The target was the FAD assembly factor SdhE from Alphaproteobacteria.

Target sequence: MTDDLEAARKRLSYRAHHRGTKEMDLILGPFADLFLPGYDATKLARFEAVLDQSDADLLSWVTGQSPLGQGADIELLGEVVAFAHKGLAK

Starting antibody Fv, numbered sequentially along each chain: VH: QVQLVESGGGVVQPGRSLRLSCAASGFTFSNYLMHWVRQAPGKGLEWVALIFQNGDLKYYADSVKGRFTISRDNSKNTVYLQVNTLRAEDTALYYCARMTFDIGSGLINIFEYWGQGTLVTVSS VL: QSVLTQPPSVSAAPGQMVTISCSGSSSNIGRFYVSWYQHLPGTAPKLLIYDNDERPSGIPDRFSGSKSGTSVTLGITGLQTGDEADYYCGTGALPGGFYVFGGGTKLTVL

Folding the sequences together gives this model.
């Protein structure tokens, strides 16, 4: 059970760091590094659903071109967008 | 010309409420996160709250959680701060600020435009 | 006490140079871009430096910023009496709140 949870964290961390765009790598990778260690199985599944979104959709939410109220998981998407808006360096 | 104009400040007794407003012009208001930042007399700047473009997500400083509510009306280009259960330490000049976000070479988080502030004085 | 530590005051004569430090941690300055704000008495705060060292349009090049690890520094050369103001560093922060400012530094031009 604990080993299955750690395997999920590693798989999702890998997916977060290996998007198809440099913009989303720079947001999702660091987000995963900081937050996935504290996620339980339910929140990991929610994060997997976020990672299943296209980079185009994720970028449109991050930039404000599309309102978050149209996303499936507005609260977790909001956490990702808020993280991006803190001005992540490097 | 970007402009932010706050209003609704005043002198009130502890435990009372005020509604602060910030009228925005010169930009597409619905594209921006909006913030409130305050400064108590003789103190530094303190970030207070933010609201997302469509108003669905809101974040607060711990010092005001449960007492303050941020809201916006995109049809009126206005952001609001409902300040309830006011305490002496809430006495401050309250600024509305627009955050500029740019994903170009990096992620930018800057308060580029500020209003002139509206003063809230909590006095018994 | 502010999470970002600035000296309470600095001073120098007109034409001279000062630096203002701002020290934080890996949860703020070490992770997020830093901005500097100038706050003149009776006015709104004004963005002075962003992205650690970039100047917005209209800010003269005698204002500069730099970052080393978890600290940033604002440099001001060719001091003018109009530079008397409070100066704040600001950045994103983890955890809790969204954004944090330094305690502020009062610059006096003697």
């Amino acid at each position: 059970m604990t080993d299955d949870l750690e395997a999920a964290r590693k798989r999702l961390s890998y997916r977060a760091h290996h998007r198809g765009t440099k913009e989303m790598d720079l947001i999702l990778g660091p987000f995963a590094d900081l937050f996935l260690p504290g996620y339980d199985a339910t929140k990991l599944a929610r994060f997997e659903a976020v990672l299943d979104q296209s980079d185009a959709d994720l970028l449109s939410w991050v930039t404000g071109q599309s309102p978050l109220g149209q996303g499936a998981d507005i609260e977790l998407l909001g956490e990702v967008v808020a993280f991006a808006h803190k001005g992540l360096a490097k | 010309q970007v402009q932010l104009v706050e209003s609704g400040g005043g002198v009130v007794q502890p435990g009372r409420s005020l509604r602060l407003s910030c009228a925005a012009s010169g930009f597409t208001f619905s594209n921006y996160l909006m913030h409130w930042v305050r400064q108590a007399p003789g103190k530094g700047l303190e970030w207070v709250a933010l609201i997302f473009q469509n108003g669905d997500l809101k974040y607060y400083a711990d010092s005001v959680k449960g007492r303050f509510t941020i809201s916006r009306d995109n049809s009126k280009n206005t952001v609001y701060l409902q300040v309830n259960t006011l305490r002496a330490e809430d006495t401050a000049l309250y600024y509305c600020a627009r955050m500029t976000f740019d994903i170009g070479s990096g992620l930018i988080n800057i308060f580029e435009y500020w209003g002139q502030g509206t003063l809230v004085t909590v006095s018994s | 006490q502010s999470v970002l530590t600035q000296p309470p005051s600095v001073s120098a004569a007109p034409g001279q140079m000062v630096t203002i430090s701002c020290s934080g941690s890996s949860s703020n300055i070490g992770r997020f871009y830093v901005s500097w704000y100038q706050h003149l008495p009776g006015t709104a705060p004004k963005l002075l430096i962003y992205d650690n060292d970039e100047r917005p349009s209209g800010i003269p090049d005698r204002f500069s910023g730099s970052k080393s690890g978890t600290s940033v520094t604002l440099g001001i050369t060719g001091l003018q009496t109009g530079d008397e103001a409070d100066y704040y560093c600001g950045t994103g922060a983890l955890p809790g709140g969204f954004y944090v400012f330094g305690g502020g530094t009062k610059l006096t031009v003697l």

All structures and binding effects described here were predicted by computation, not measured.

## Step 1: CDR-L1

Light-chain R31G reduced predicted binding, so the starting design remained the current lead. Glycine kept the backbone hydrogen bond with target A89 but lost the arginine's packing against target L34 and L88, suggesting that a side chain was useful here.

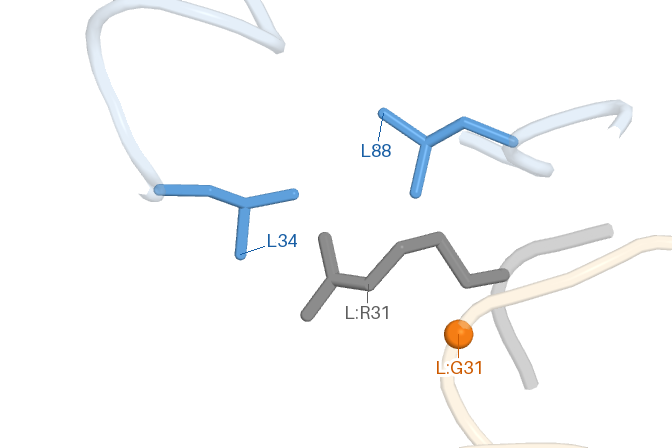
Light-chain R31G (old side chain gray, new orange) with target L34 and L88 (blue). These views use one predicted model apiece and draw its polar contacts as dashes; some don't hold up in repeat predictions, and the text doesn't count them.

## Step 2: CDR-H3 and CDR-L3

Heavy-chain M99L + light-chain L94I improved predicted binding, and both changes were kept. Heavy-chain residue 99 only grazed target H85, before and after. The light-chain isoleucine retained target L34 and also reached K86, perhaps because its branching fitted better. Neither change was tested alone.

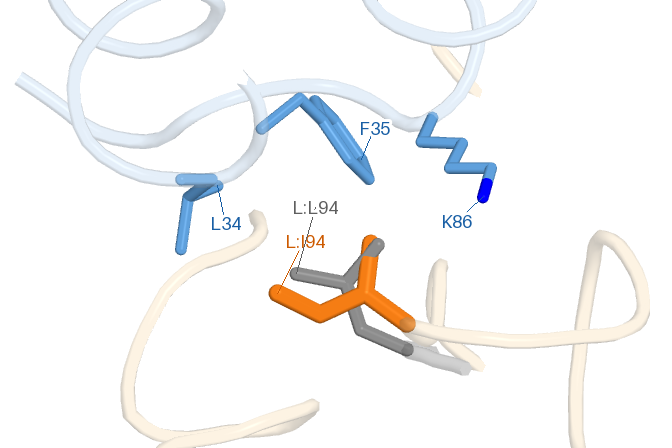
Light-chain L94I with target L34, F35 and K86.

## Step 3: CDR-L3

Predicted binding was greatly reduced by light-chain G92D, which was dropped. Where glycine had brushed target K86, aspartate packed against it and hydrogen-bonded to the G87 backbone. However, heavy-chain F52 lost target L68 and G78, and heavy-chain Y59 lost its bond to target E79. Accommodating a charged side chain may have shifted the antibody.

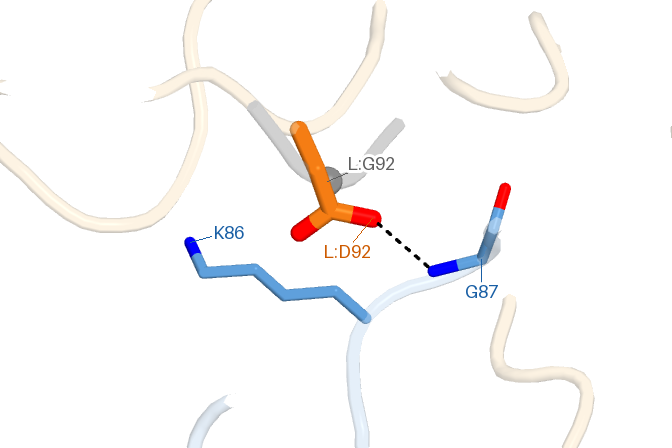
Light-chain G92D with target K86 and G87.

## Step 4: CDR-H1 and CDR-H2

Heavy-chain L33Q+N54L sharply reduced predicted binding and was discarded. Glutamine replaced packing on target H85 with a hydrogen bond, while residue 54 still lay against target P67. H85 may prefer a nonpolar neighbour here, although the two changes could not be separated.

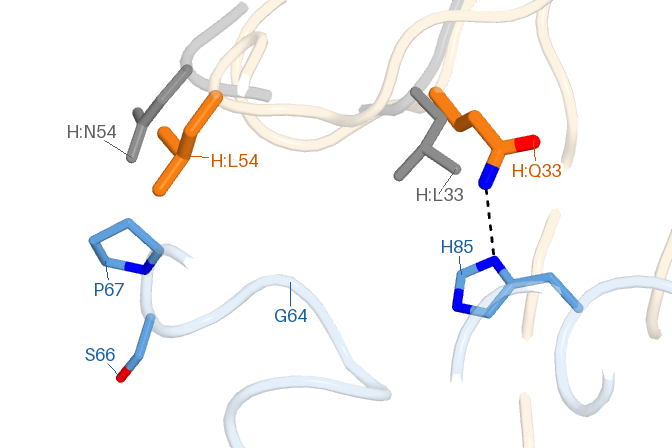
Heavy-chain L33Q+N54L, with the old binder laid onto the new pose, near target P67 and H85.

## Step 5: CDR-H3

With heavy-chain L99S, predicted binding was reduced, and leucine stayed. It had lightly touched target H85, whereas serine made no lasting target contact. A larger hydrophobic residue, like leucine or the original methionine, may support the loop beside H85.

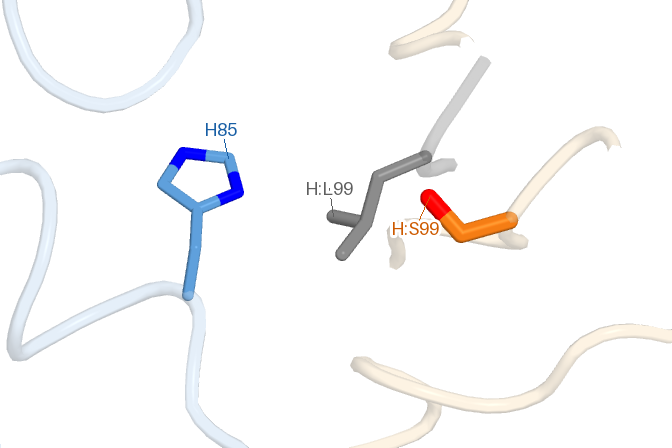
Heavy-chain L99S with target H85.

## Step 6: CDR-L1

Light-chain Y33M improved predicted binding and joined the current lead. The backbone hydrogen bond with target G87 persisted, while packing moved from target L88 and A89 to G87 and A89. Flexible methionine may follow this loop more closely than a rigid ring.

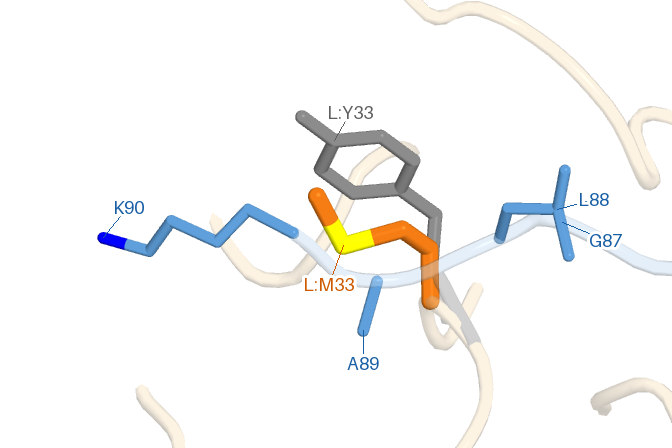
Light-chain Y33M with target G87, L88, A89 and K90.

## Step 7: CDR-L1

Light-chain F32W reduced predicted binding and was not kept. Both rings packed against target F83, K86, G87 and L88, so the contacts did not explain the loss. The larger indole may have fitted less comfortably.

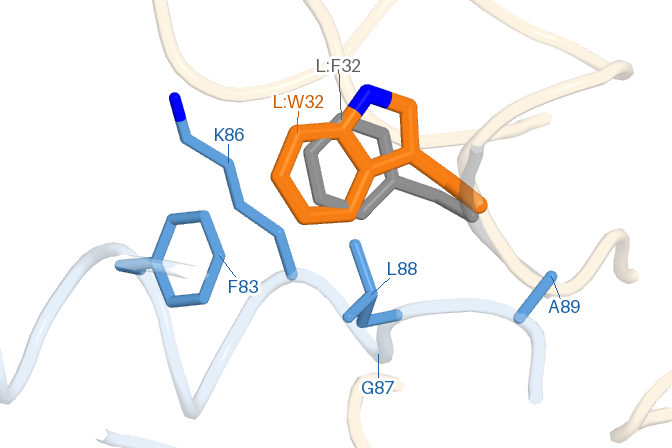
Light-chain F32W with target F83 and K86 through A89.

## Step 8: CDR-H2

Predicted binding was strongly reduced by heavy-chain D56W, so aspartate was retained. It had skimmed target L68 and I74. Tryptophan packed against L68, but heavy-chain F52 lost target L68 and G78, suggesting that the bulky ring displaced a useful neighbour.

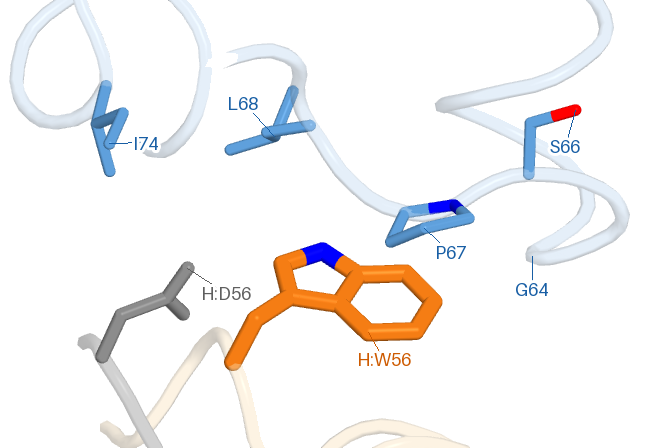
Heavy-chain D56W with target P67, L68 and I74.

## Step 9: CDR-H3

Heavy-chain I108L left predicted binding essentially unchanged and was not adopted. Isoleucine had rested against target G87, while leucine had no persistent target contact. That packing apparently contributed little.

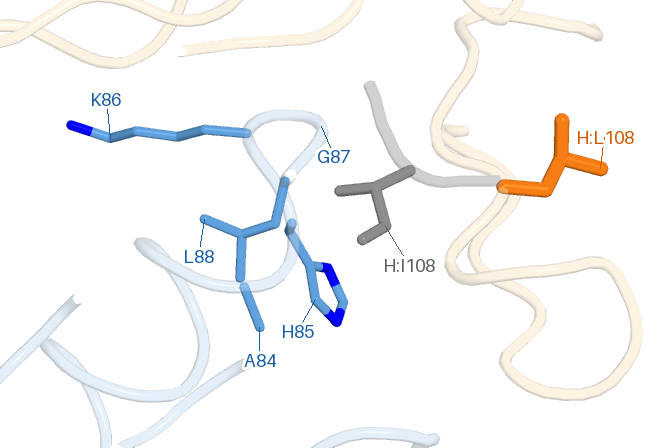
Heavy-chain I108L with target A84 through L88.

## Step 10: CDR-H3 and CDR-L1

Heavy-chain N109D + light-chain F32E greatly reduced predicted binding, and the current lead stood. The asparagine had hydrogen-bonded to the target K86 backbone, and the phenylalanine had covered target F83 and K86 through L88. The variant could not be placed reliably, so its contacts were unknown. Losing the ring or burying acidic groups near backbone carbonyls could each have been costly.

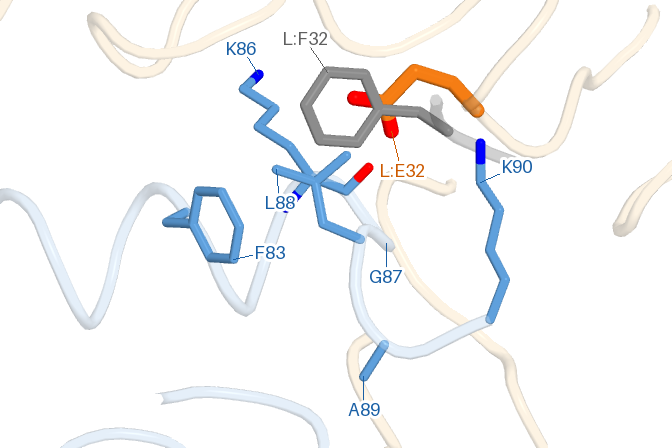
Light-chain F32E with target F83 and K86 through K90.

## Step 11: CDR-H3

Heavy-chain N109S improved predicted binding and was carried forward. Asparagine had packed on target K86 and G87 and bonded to the K86 backbone; serine instead packed on H85 and bonded to its backbone. Heavy-chain L107 gained packing on target L26 and I27 and a backbone hydrogen bond to K90, while light-chain R31 lost its bond with target A89. The shorter side chain may have let CDR-H3 settle closer.

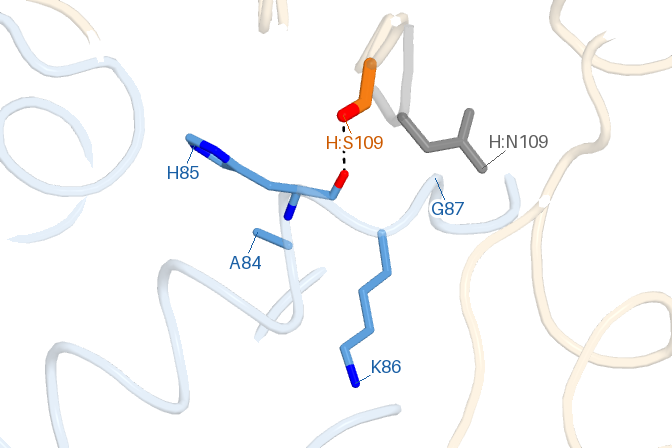
Heavy-chain N109S with target A84, H85, K86 and G87.

## Step 12: CDR-H1

After heavy-chain N31I, predicted binding was about unchanged, and asparagine stayed. It had only grazed target G64, and isoleucine made similarly faint contact with target T63, G64 and Q65, consistent with a peripheral position.

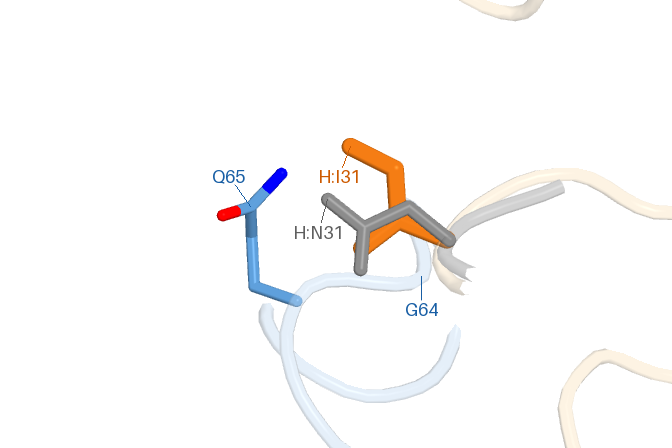
Heavy-chain N31I with target G64 and Q65.

## Step 13: CDR-H2

Heavy-chain L57I left predicted binding effectively unchanged and was set aside. Isoleucine preserved the hydrophobic contact with target I74 but not the packing on E75, which therefore seemed dispensable.

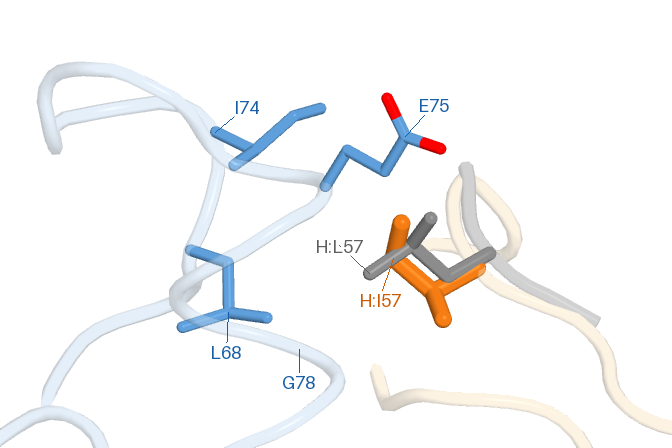
Heavy-chain L57I with target L68, I74, E75 and G78.

## Step 14: CDR-L1

Predicted binding was nearly unchanged with light-chain R31I, and arginine was retained. Both residues packed against target L34. Together with the earlier loss on changing to glycine, this suggested that the position supplied aliphatic surface and did not need a charge.

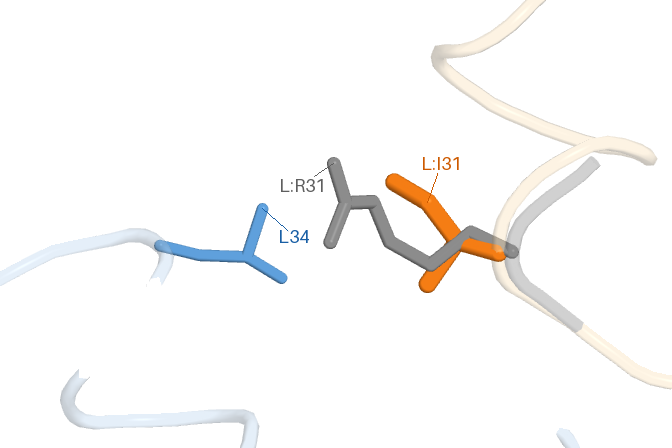
Light-chain R31I with target L34.

## Step 15: CDR-H2

Heavy-chain Q53N left predicted binding about unchanged and was not taken up. Glutamine had brushed target G64 and P67, whereas asparagine hydrogen-bonded to the G64 backbone. The new bond may merely have replaced one with water.

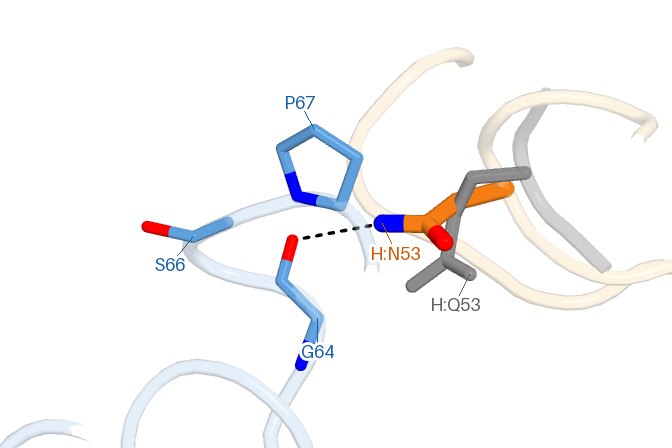
Heavy-chain Q53N with target G64, S66 and P67.

## Step 16: CDR-L3

With light-chain F98S, predicted binding was essentially unchanged, and phenylalanine stayed. Ring packing on target A82, H85 and K86 gave way to a hydrogen bond from the serine backbone to K86. Light-chain G96 and Y99 also gained hydrogen bonds to target K86 and H85, respectively, possibly offsetting the lost packing.

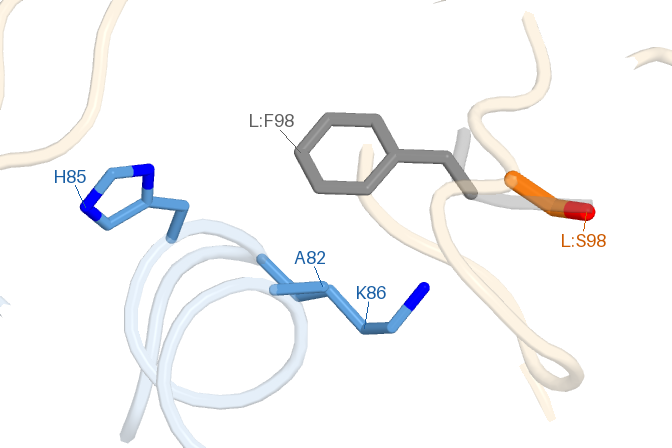
Light-chain F98S with target A82, H85 and K86.

## Step 17: CDR-L1 and CDR-L3

Light-chain M33Y+F98G reduced predicted binding and was discarded. Tyrosine kept the backbone bond with target G87 but packed on L88 and A89 instead of G87, A89 and K90. Glycine, like serine before it, traded ring packing for a backbone bond to target K86. Heavy-chain L107 also lost target L26 and I27. The result agreed with step 6, although glycine could have contributed.

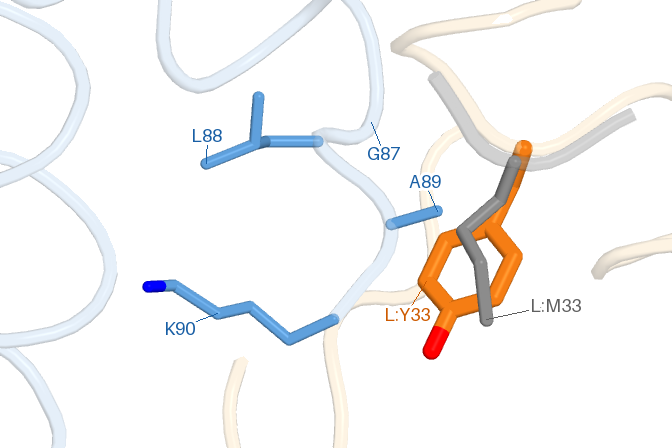
Light-chain M33Y with target G87, L88, A89 and K90.

## Final design

The best design carried heavy-chain M99L+N109S and light-chain Y33M+L94I, and its predicted binding was greatly improved over the start.

Final sequence: VH: QVQLVESGGGVVQPGRSLRLSCAASGFTFSNYLMHWVRQAPGKGLEWVALIFQNGDLKYYADSVKGRFTISRDNSKNTVYLQVNTLRAEDTALYYCARLTFDIGSGLISIFEYWGQGTLVTVSS VL: QSVLTQPPSVSAAPGQMVTISCSGSSSNIGRFMVSWYQHLPGTAPKLLIYDNDERPSGIPDRFSGSKSGTSVTLGITGLQTGDEADYYCGTGAIPGGFYVFGGGTKLTVL

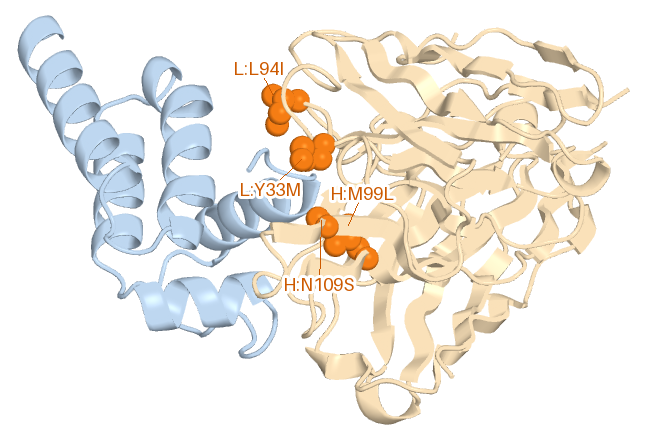
The final complex, with the target pale blue, the binder pale orange and side chains that differ from the start as orange spheres.

The predictions favored a binder that enclosed target H85 through K90, where a helix ends in a loop. Around H85, they favored leucines at heavy-chain 33 and 99 and a small hydrogen-bonding serine at heavy-chain 109. Along the loop, they favored phenylalanine at light-chain 32, flexible methionine at light-chain 33 and glycine at light-chain 92. Target L34 was met by aliphatic surface from light-chain 31 and 94.

Hydrophobic heavy-chain F52, F101, I103 and L107 extended the modelled interface, and light-chain D51 formed a salt bridge with target K90, although none of these was varied. Heavy-chain 31, 53, 57 and 108 and light-chain 98 tolerated the single changes tried.

The predictions disfavored acidic residues beside target K86 and G87, tryptophan at light-chain 32 or heavy-chain 56, and very small residues at light-chain 31 or heavy-chain 99. An added contact or hydrogen bond was not enough to improve predicted binding, particularly when established packing was lost elsewhere.